Scientist: The target is an acyl-CoA thioesterase from the Terrabacteria group: MRFRYNLVKPTSAFDERASASMHRHTPIKVRYGETDMMGVVYHANYLLYFEDARIDFLDALGFSYAERIEGAGYMSPIHDIEIHYKAPLRYGEAGVVRTSVAKNLPMRTVYRQQVYRAEDVSEGEAADGIEGDPGTEGTAAASCHEPHLREGATPLVDALVTVCVVERDTFKPVSLRRTFPDLYAKYEDIVEEA

The starting nanobody, numbered sequentially along its chain, is: QVQLQESGGGLVQPGGSLRLSCAASGFPINSDETGWVRQAPGEGREWVSAINRNGDEIYYADSVKGRFTIARDNVKNTLYLLMDSLKSDDTAVYYCARLEVKYGPSVRIRVYWGQGTQVTVSS

Computed backbone of the complex, before any changes:
């Protein structure tokens, strides 16, 4: 029997309804057969789903991971993770990674990365579309087609993921603030408040 | 110091076989979960296979089941990946990985990576 995620393709987007920080929703990139023999996602695959989501997060901020990190001779693997596995993601279910920056430090970044079922991340209804008046302030709400977290949703997996950027050949860490000051500044603007 | 050193990669023809080795130092190979991750050109990384501390639970990606076998030798402190019936889709850099798990109020996982070994399957 073959096991795979059903990939529901919600649009990758920032959750504009997030209060104090930027949240990015990334569909889990399913590689065939990422479940164990019980049809449950193999626990270590979440680490790589989180990696894919961080790449998506960077790209969406205008910082090309392929050009600025990989193409420049760097890599940014997971260093460590603090993780809670609250519920499994099973065959036939689709997942989404919700990513935000929990801490922005000169030498490392701590991301908050959570897995939700795709059904818990929905496109916002066009709240003002019922009124049908194109000239109102509510017409900006047409951009509310961006995915958002359904009220009352709880994550399947909740993690704090610590990464740094290293030189590929030496594994020597580099200062994000010194080496990528543009990215460091972007993160200062969107980091979660303590 | 924890180190993981892969070897045994190379160029093979479709249908061929290869054995990858990951020599571990600084920790017993059977102390934590260990396994193999691969990255094909232009793609993200994916778990290929893993083996738990006791050796009684083994993970294989469905794309490699029946063709690849993970094994380890606790005396030589070495993890292996035996690859048979190789396909062009198996072309990738293969990394050895260790998941060091620390239990407490929450689970903490430290991940250690090797530098990788290239496997190329070409017709």
């Amino acid at each position: 029997m073959r096991f795979r995620y059903n990939l529901v393709k919600p649009t990758s987007a920032f959750d504009e309804r997030a209060s104090a920080s930027m949240h990015r929703h990334t569909p889990i990139k399913v590689r065939y057969g990422e479940t164990d023999m019980m049809g449950v996602v193999y626990h270590a695959n979440y680490l790589l789903y989180f990696e894919d989501a961080r790449i998506d997060f960077l790209d969406a901020l205008g910082f090309s991971y392929a050009e600025r990190i990989e193409g420049a001779g760097y890599m940014s693997p997971i260093h460590d993770i603090e993780i809670h596995y609250k519920a499994p993601l099973r065959y036939g279910e689709a997942g989404v990674v919700r990513t935000s920056v929990a801490k922005n430090l000169p030498m490392r970044t701590v991301y908050r990365q959570q897995v939700y079922r795709a059904e818990d991340v929905s496109e916002g209804e066009a709240a003002d579309g019922i009124e049908g008046d194109p000239g109102t302030e509510g017409t900006a709400a047409a951009s509310c087609h961006e995915p958002h977290l359904r009220e009352g949703a709880t994550p399947l997996v909740d993690a704090l993921v610590t990464v740094c950027v290293v030189e590929r050949d030496t594994f020597k860490p580099v200062s994000l603030r010194r080496t990528f000051p543009d990215l460091y500044a972007k993160y200062e603007d969107i980091v979660e408040e303590a | 110091q924890v180190q993981l050193q892969e070897s045994g990669g190379g160029l093979v023809q479709p249908g061929g076989s290869l054995r990858l080795s990951c020599a571990a130092s600084g920790f017993p190979i059977n102390s934590d979960e260990t396994g193999w991750v691969r990255q094909a050109p232009g793609e993200g990384r994916e778990w290929v296979s893993a083996i738990n501390r006791n050796g009684d639970e083994i993970y294989y990606a469905d794309s490699v089941k029946g063709r690849f076998t993970i094994a380890r030798d606790n005396v030589k402190n070495t993890l292996y990946l035996l690859m048979d019936s190789l396909k062009s889709d198996d072309t990738a850099v293969y990394y050895c990985a260790r998941l060091e798990v620390k239990y407490g109020p929450s689970v903490r996982i430290r991940v250690y990576w090797g530098q990788g070994t290239q496997v190329t399957v070409s017709s």

Colleague: Every structure and outcome here is computed by a prediction model, with nothing measured in a lab.

Scientist: What do S106D, I109V and V111L do in the binder's CDR3 loop?

Colleague: S106 hydrogen-bonds to target E82 and touches H84, while I109 and V111 pair backbone to backbone with target I81 and H79. The mutant comes out far behind its parent, the starting design, in the prediction, and has no reliable placement. Aspartate may repel E82, though its effect can't be separated from the others.

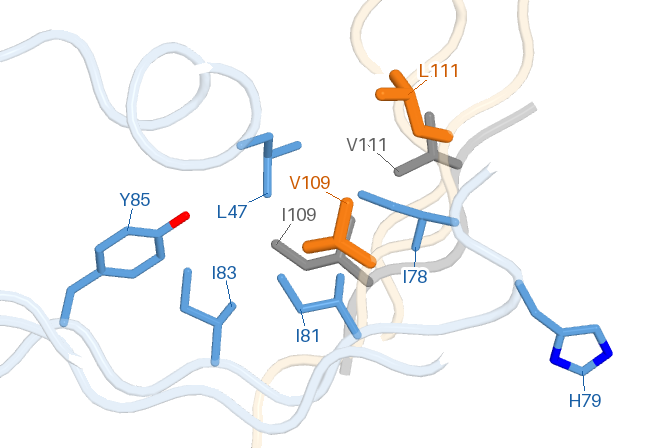
I109V and V111L near target I78, H79 and I81, with old side chains gray, new ones orange and target residues blue. In every panel, a dashed line is a polar contact in that particular model; some don't hold up in repeat predictions, and the text doesn't count them.

Scientist: And R108S with R110H, in the same loop?

Colleague: R108 forms a salt bridge with target E82, and R110 rests against target H79. Predicted affinity is much lower, with no dependable binding mode. Removing two positive charges beside an acidic target residue is a plausible cause.

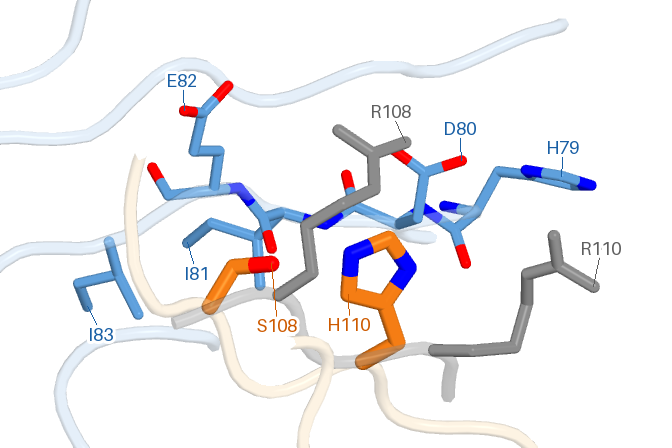
R108S and R110H, overlaid on the parent's pose, along target H79 to I83.

Scientist: Suppose CDR3 takes two tyrosines, P105Y and R110Y.

Colleague: P105 only grazes target H84, whereas R110 lies against H79. This is a far poorer predicted binder, and its contacts are uncertain. Losing proline could alter the loop's shape, or a rigid ring may fit beside H79 less well than flexible arginine.

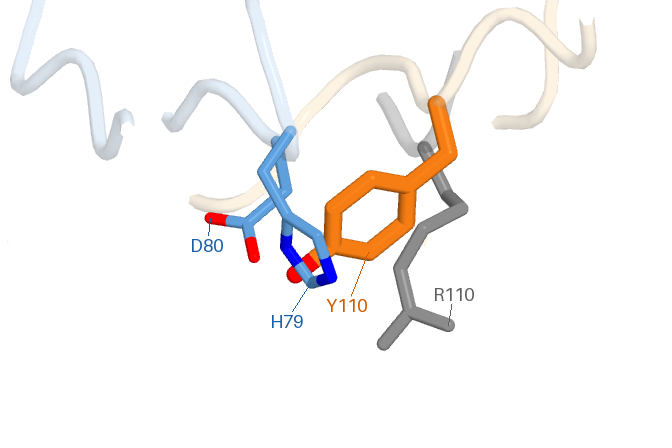
R110Y, overlaid on the parent's pose, beside target H79 and D80.

Scientist: How about A50D, L99E and S106T?

Colleague: A50 in CDR2 touches target Y42. In CDR3, L99 skims target H43, A44 and L47, and S106 hydrogen-bonds to E82. The prediction puts this mutant far behind, without a settled position. Partly burying two carboxylates against a largely nonpolar patch is probably costly, because they must shed water.

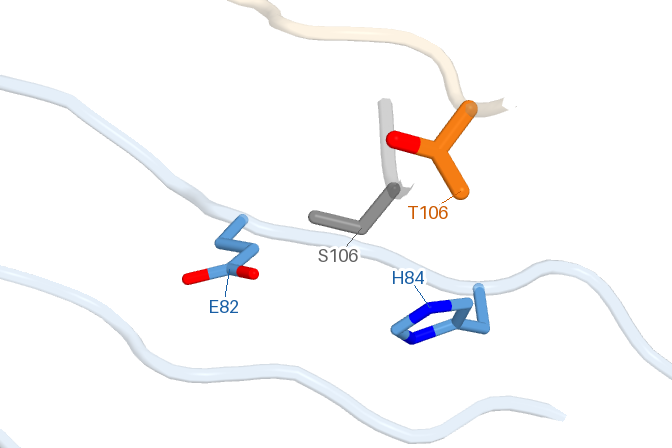
S106T, overlaid on the parent's pose, with target E82 and H84.

Scientist: What happens with E33H, Y59Q and R108H?

Colleague: E33 in CDR1 hydrogen-bonds to target Y42 and H43. Y59 in CDR2 leans on Y42 and hydrogen-bonds to target N45 and the G33 backbone, and R108 pairs with E82. Predicted affinity is far lower, and no placement is trustworthy. All three loops change at once, so the cause is hard to locate.

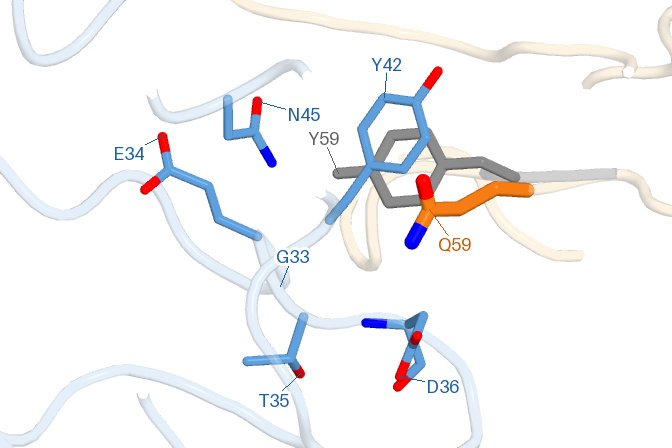
Y59Q, overlaid on the parent's pose, near target G33, Y42 and N45.

Scientist: And A50G, S106T and I109V?

Colleague: A50 meets target Y42, S106 meets E82 and H84, and I109 sits against I81 and I83. The mutant is a poorer predicted binder, again with uncertain geometry. Glycine and valine each remove a carbon, which may loosen the fit, while threonine adds a branch near E82.

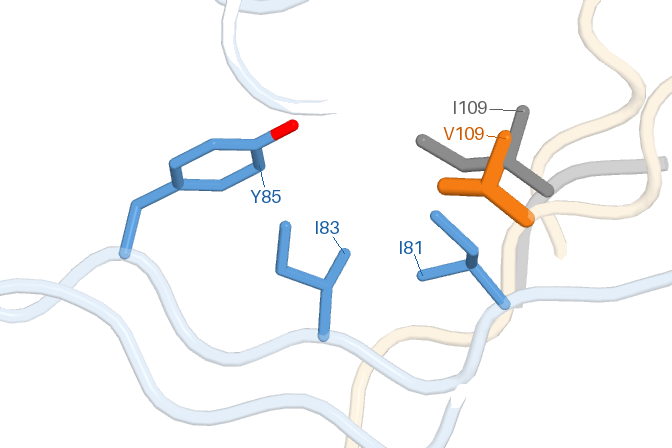
I109V beside target I81, I83 and Y85.

Scientist: What if I109V comes with L99N instead?

Colleague: L99 lightly touches the target helix at H43, A44 and L47, and I109 lies on the strand at I81 and I83. This pair comes out far behind in the prediction, leaving no reliable contacts to inspect. Both substitutions reduce nonpolar surface, which this part of the target seems to need.

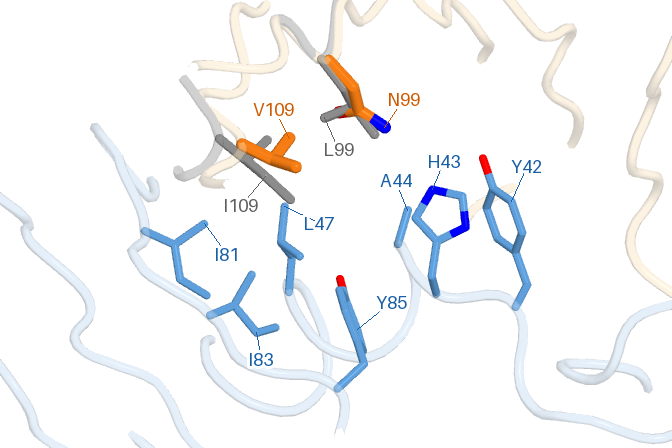
I109V and L99N, overlaid on the parent's pose, near target H43, L47, I81 and I83.

Scientist: How do R108F and R110K fare?

Colleague: These arginines contact target E82 and H79, respectively. Replacing them gives much lower predicted affinity and no convincing arrangement. Phenylalanine can't complement the charge of E82, and lysine lacks the flat guanidinium group that may suit the H79 ring.

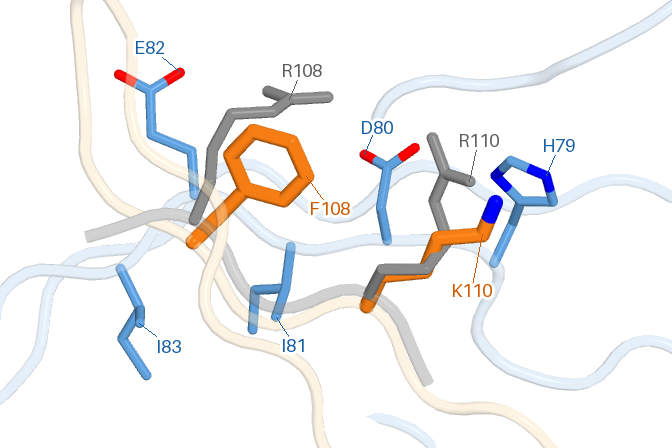
R108F and R110K, overlaid on the parent's pose, along target H79 to I83.

Scientist: What about N54S, S106P and I109M?

Colleague: N54 in CDR2 has no consistent partner, S106 hydrogen-bonds to target E82, and I109 contacts I81 and I83. The result is a far poorer predicted binder whose position is unresolved. Proline removes a hydroxyl and constrains the backbone, which might disturb pairing with the target strand, though methionine could also contribute.

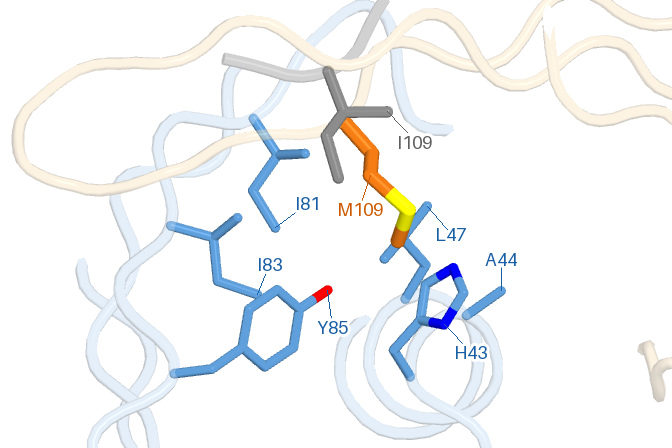
I109M, overlaid on the parent's pose, among target H43, I81, I83 and Y85.

Scientist: And N54S with Y59M and R108K?

Colleague: N54 makes no lasting contact, Y59 engages target G33, Y42 and N45, and R108 forms the salt bridge to E82. This mutant comes out far ahead in the prediction and becomes the parent, with all three substitutions kept.

S54 still has no partner. M59 trades the tyrosine's contacts for one with target M37, and K108 touches E82 without the salt bridge. Elsewhere, binder L99 settles against target L47 and binder V107 against Y85, while I109 loses I83. A small shift may improve the nonpolar fit, but no single substitution can take the credit.

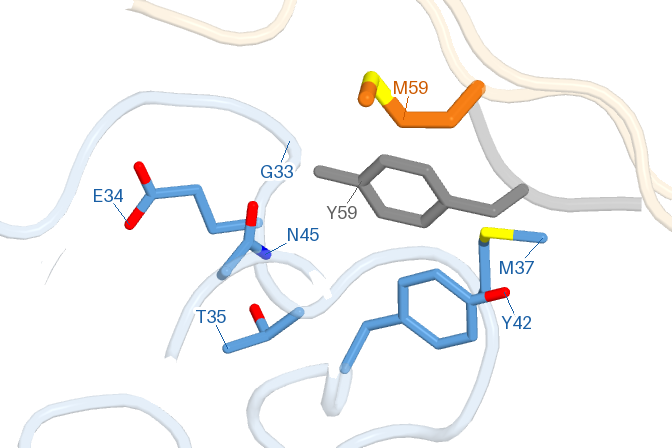
Y59M with target G33, M37, Y42 and N45.

Scientist: From that parent, what do S106N and V111G do?

Colleague: S106 still contacts target E82 and H84, and V111 rests on I78 while pairing with the H79 backbone. Predicted affinity is far lower, and the binder has no clear placement. Glycine removes the side chain that meets I78 and may loosen the strand; asparagine may not reproduce serine's hydrogen bond.

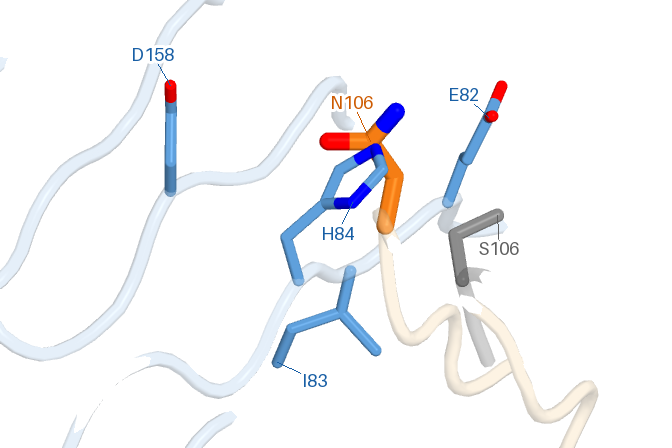
S106N, overlaid on the parent's pose, near target E82, H84 and D158.

Scientist: How does I109W with R110H compare?

Colleague: I109 fits against target H43 and I81, and R110 both touches and hydrogen-bonds to H79. The mutant falls far behind in the prediction, with contacts too uncertain to read. Tryptophan may be too bulky here, and histidine has less reach than arginine.

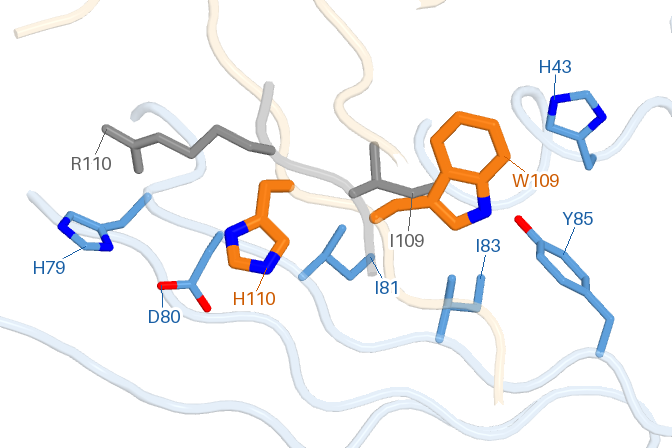
I109W and R110H near target H43, H79 and I81.

Scientist: And E57D, I109M and V111I?

Colleague: E57 in CDR2 has no regular partner, I109 contacts target H43 and I81, and V111 contacts I78 and the H79 backbone. This is a much poorer predicted binder.

D57 now touches target M37, M109 adds I83, and I111 adds L47. However, the backbone bond from 111 to H79 disappears, as does the packing of binder L99 against L47 and R110 against H79. The altered side chains may push the strands apart, so new contacts needn't mean a better fit.

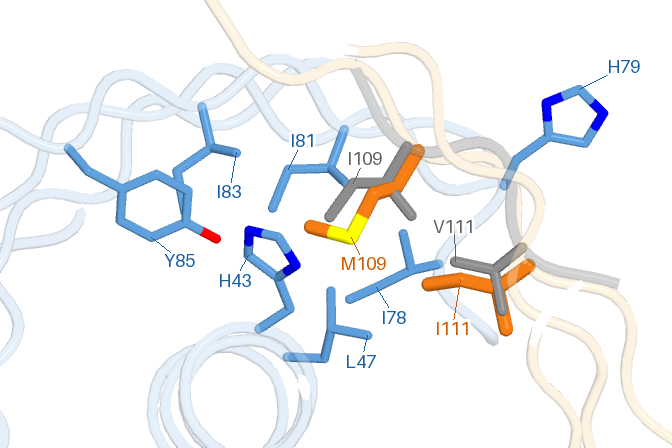
I109M and V111I among target H43, L47, I78, H79 and I81.

Scientist: What happens with L99Q and I109N?

Colleague: L99 sits against target L47, while I109 touches target H43 and I81 and pairs with the I81 backbone. The mutant comes out far behind in the prediction, with no dependable position on the target. Both substitutions put polar amides against a mostly nonpolar surface, where they probably give up water without finding good hydrogen-bond partners.

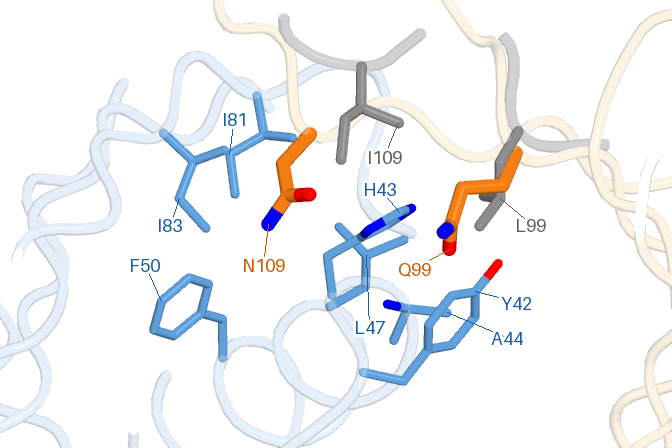
I109N and L99Q, overlaid on the parent's pose, near target H43, L47 and I81.

Scientist: What do E57V and P105D give?

Colleague: E57 lacks a stable contact, and P105 just brushes target H84. Predicted affinity is higher, so both substitutions pass into the new parent. V57 also lacks a partner, D105 still only brushes H84, and binder framework residue E43 gains a contact with target R2. The contacts at the substituted sites don't explain the gain.

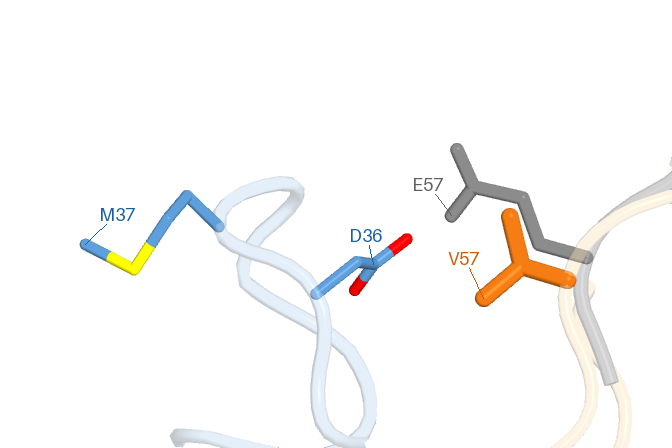
E57V near target D36 and M37.

Scientist: What about E33R, V57Q and Y103E?

Colleague: E33 hydrogen-bonds to target H43, V57 has no firm contact, and Y103 in CDR3 grazes H43. The prediction places this mutant far behind.

R33 turns to target V40 and the M38 backbone, while Q57 and E103 make only glancing contacts. Binder A50 gains V40, but binder V37, E43 and V111 lose target L48, R2 and I78, respectively. The longer, oppositely charged residue at 33 may displace the binder.

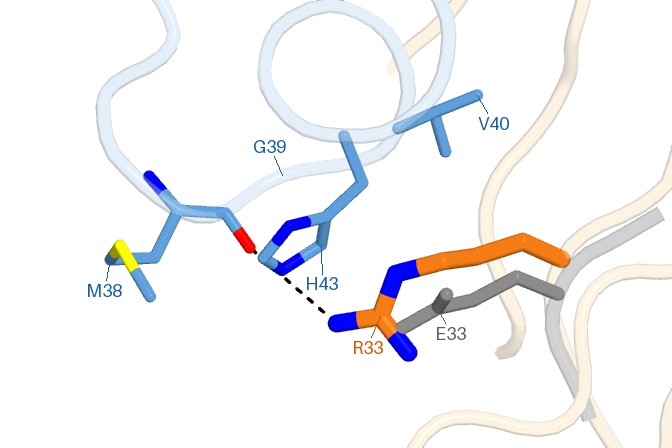
E33R near target M38, V40 and H43.

Scientist: Suppose V57E and M59Y restore the starting residues, alongside I109M.

Colleague: In this parent neither V57 nor M59 holds a steady contact, and I109 meets target H43 and I81. The mutant is a poorer predicted binder.

E57 stays free, Y59 regains target G33 and Y42, and M109 swaps H43 for Y85. Binder R45, W47 and D62 gain contacts, but E43 leaves target R2, L99 leaves L47, and R110 loses its bond to the H79 backbone. Contacts around CDR2 may come at the expense of CDR3.

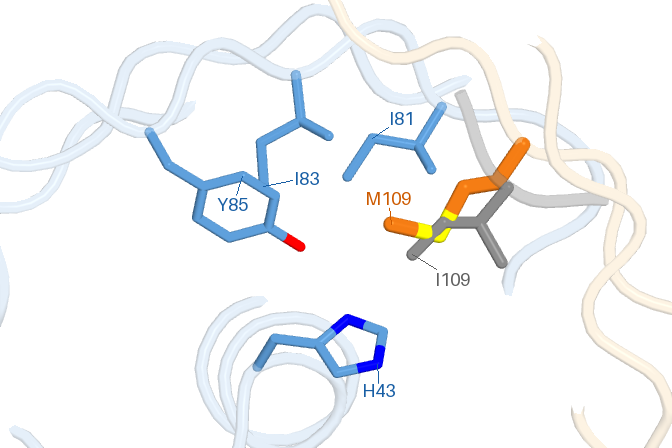
I109M with target H43, I81, I83 and Y85.

Scientist: And V57N, M59Y and L99I?

Colleague: V57 and M59 have no persistent partners, while L99 nestles against target A44 and L47. Predicted affinity is much lower, with no credible placement. Isoleucine branches nearer the backbone and may fit that helix poorly, though the CDR2 substitutions could share the blame.

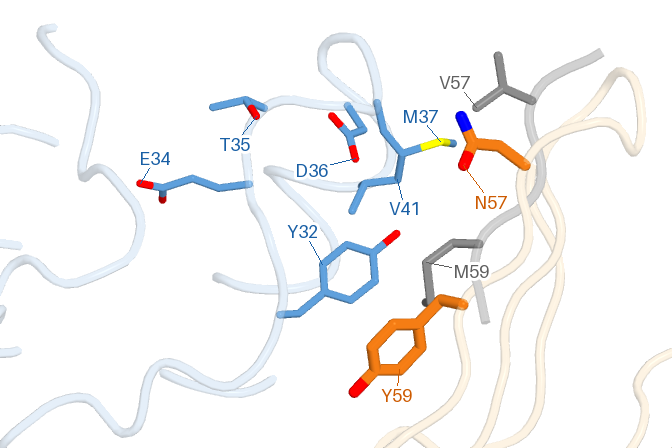
M59Y and V57N near target Y32, D36, M37 and V41.

Scientist: Which design is best overall?

Colleague: The one carrying N54S, E57V, Y59M, P105D and R108K, a far better predicted binder than the start: QVQLQESGGGLVQPGGSLRLSCAASGFPINSDETGWVRQAPGEGREWVSAINRSGDVIMYADSVKGRFTIARDNVKNTLYLLMDSLKSDDTAVYYCARLEVKYGDSVKIRVYWGQGTQVTVSS

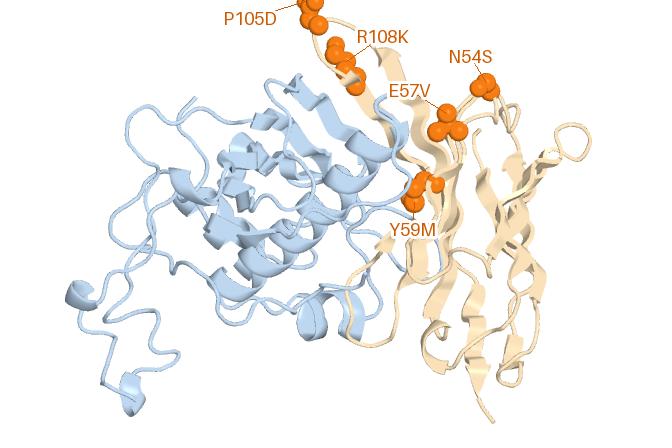
The whole final complex, with the target pale blue, the binder pale orange and side chains that differ from the start as orange spheres.

Scientist: So what does this target want from a binder?

Colleague: The predictions favor a CDR3 that runs along the target's strand, with V107, I109 and V111 pairing with the backbones of target I83, I81 and H79. They favor branched nonpolar side chains there, alternating with serine at 106 and lysine at 108 beside target E82, and arginine at 110 beside H79.

At the target helix, they favor glutamate at 33 for H43 and leucine at 99 for A44 and L47. The binder's framework contributes too, though no mutant probes it: V37 and W47 cover target L48, R45 pairs with E51, and W113 meets P77, I78 and F171. Methionine at 59 accompanies the better predicted binders, despite losing tyrosine's hydrogen bonds.

The predictions disfavor polar residues at 99, reshaping 106, 109 or 111, removing the positive charge at 108, and replacing E33 or R110. Since every mutant combines substitutions, each of these preferences remains an inference.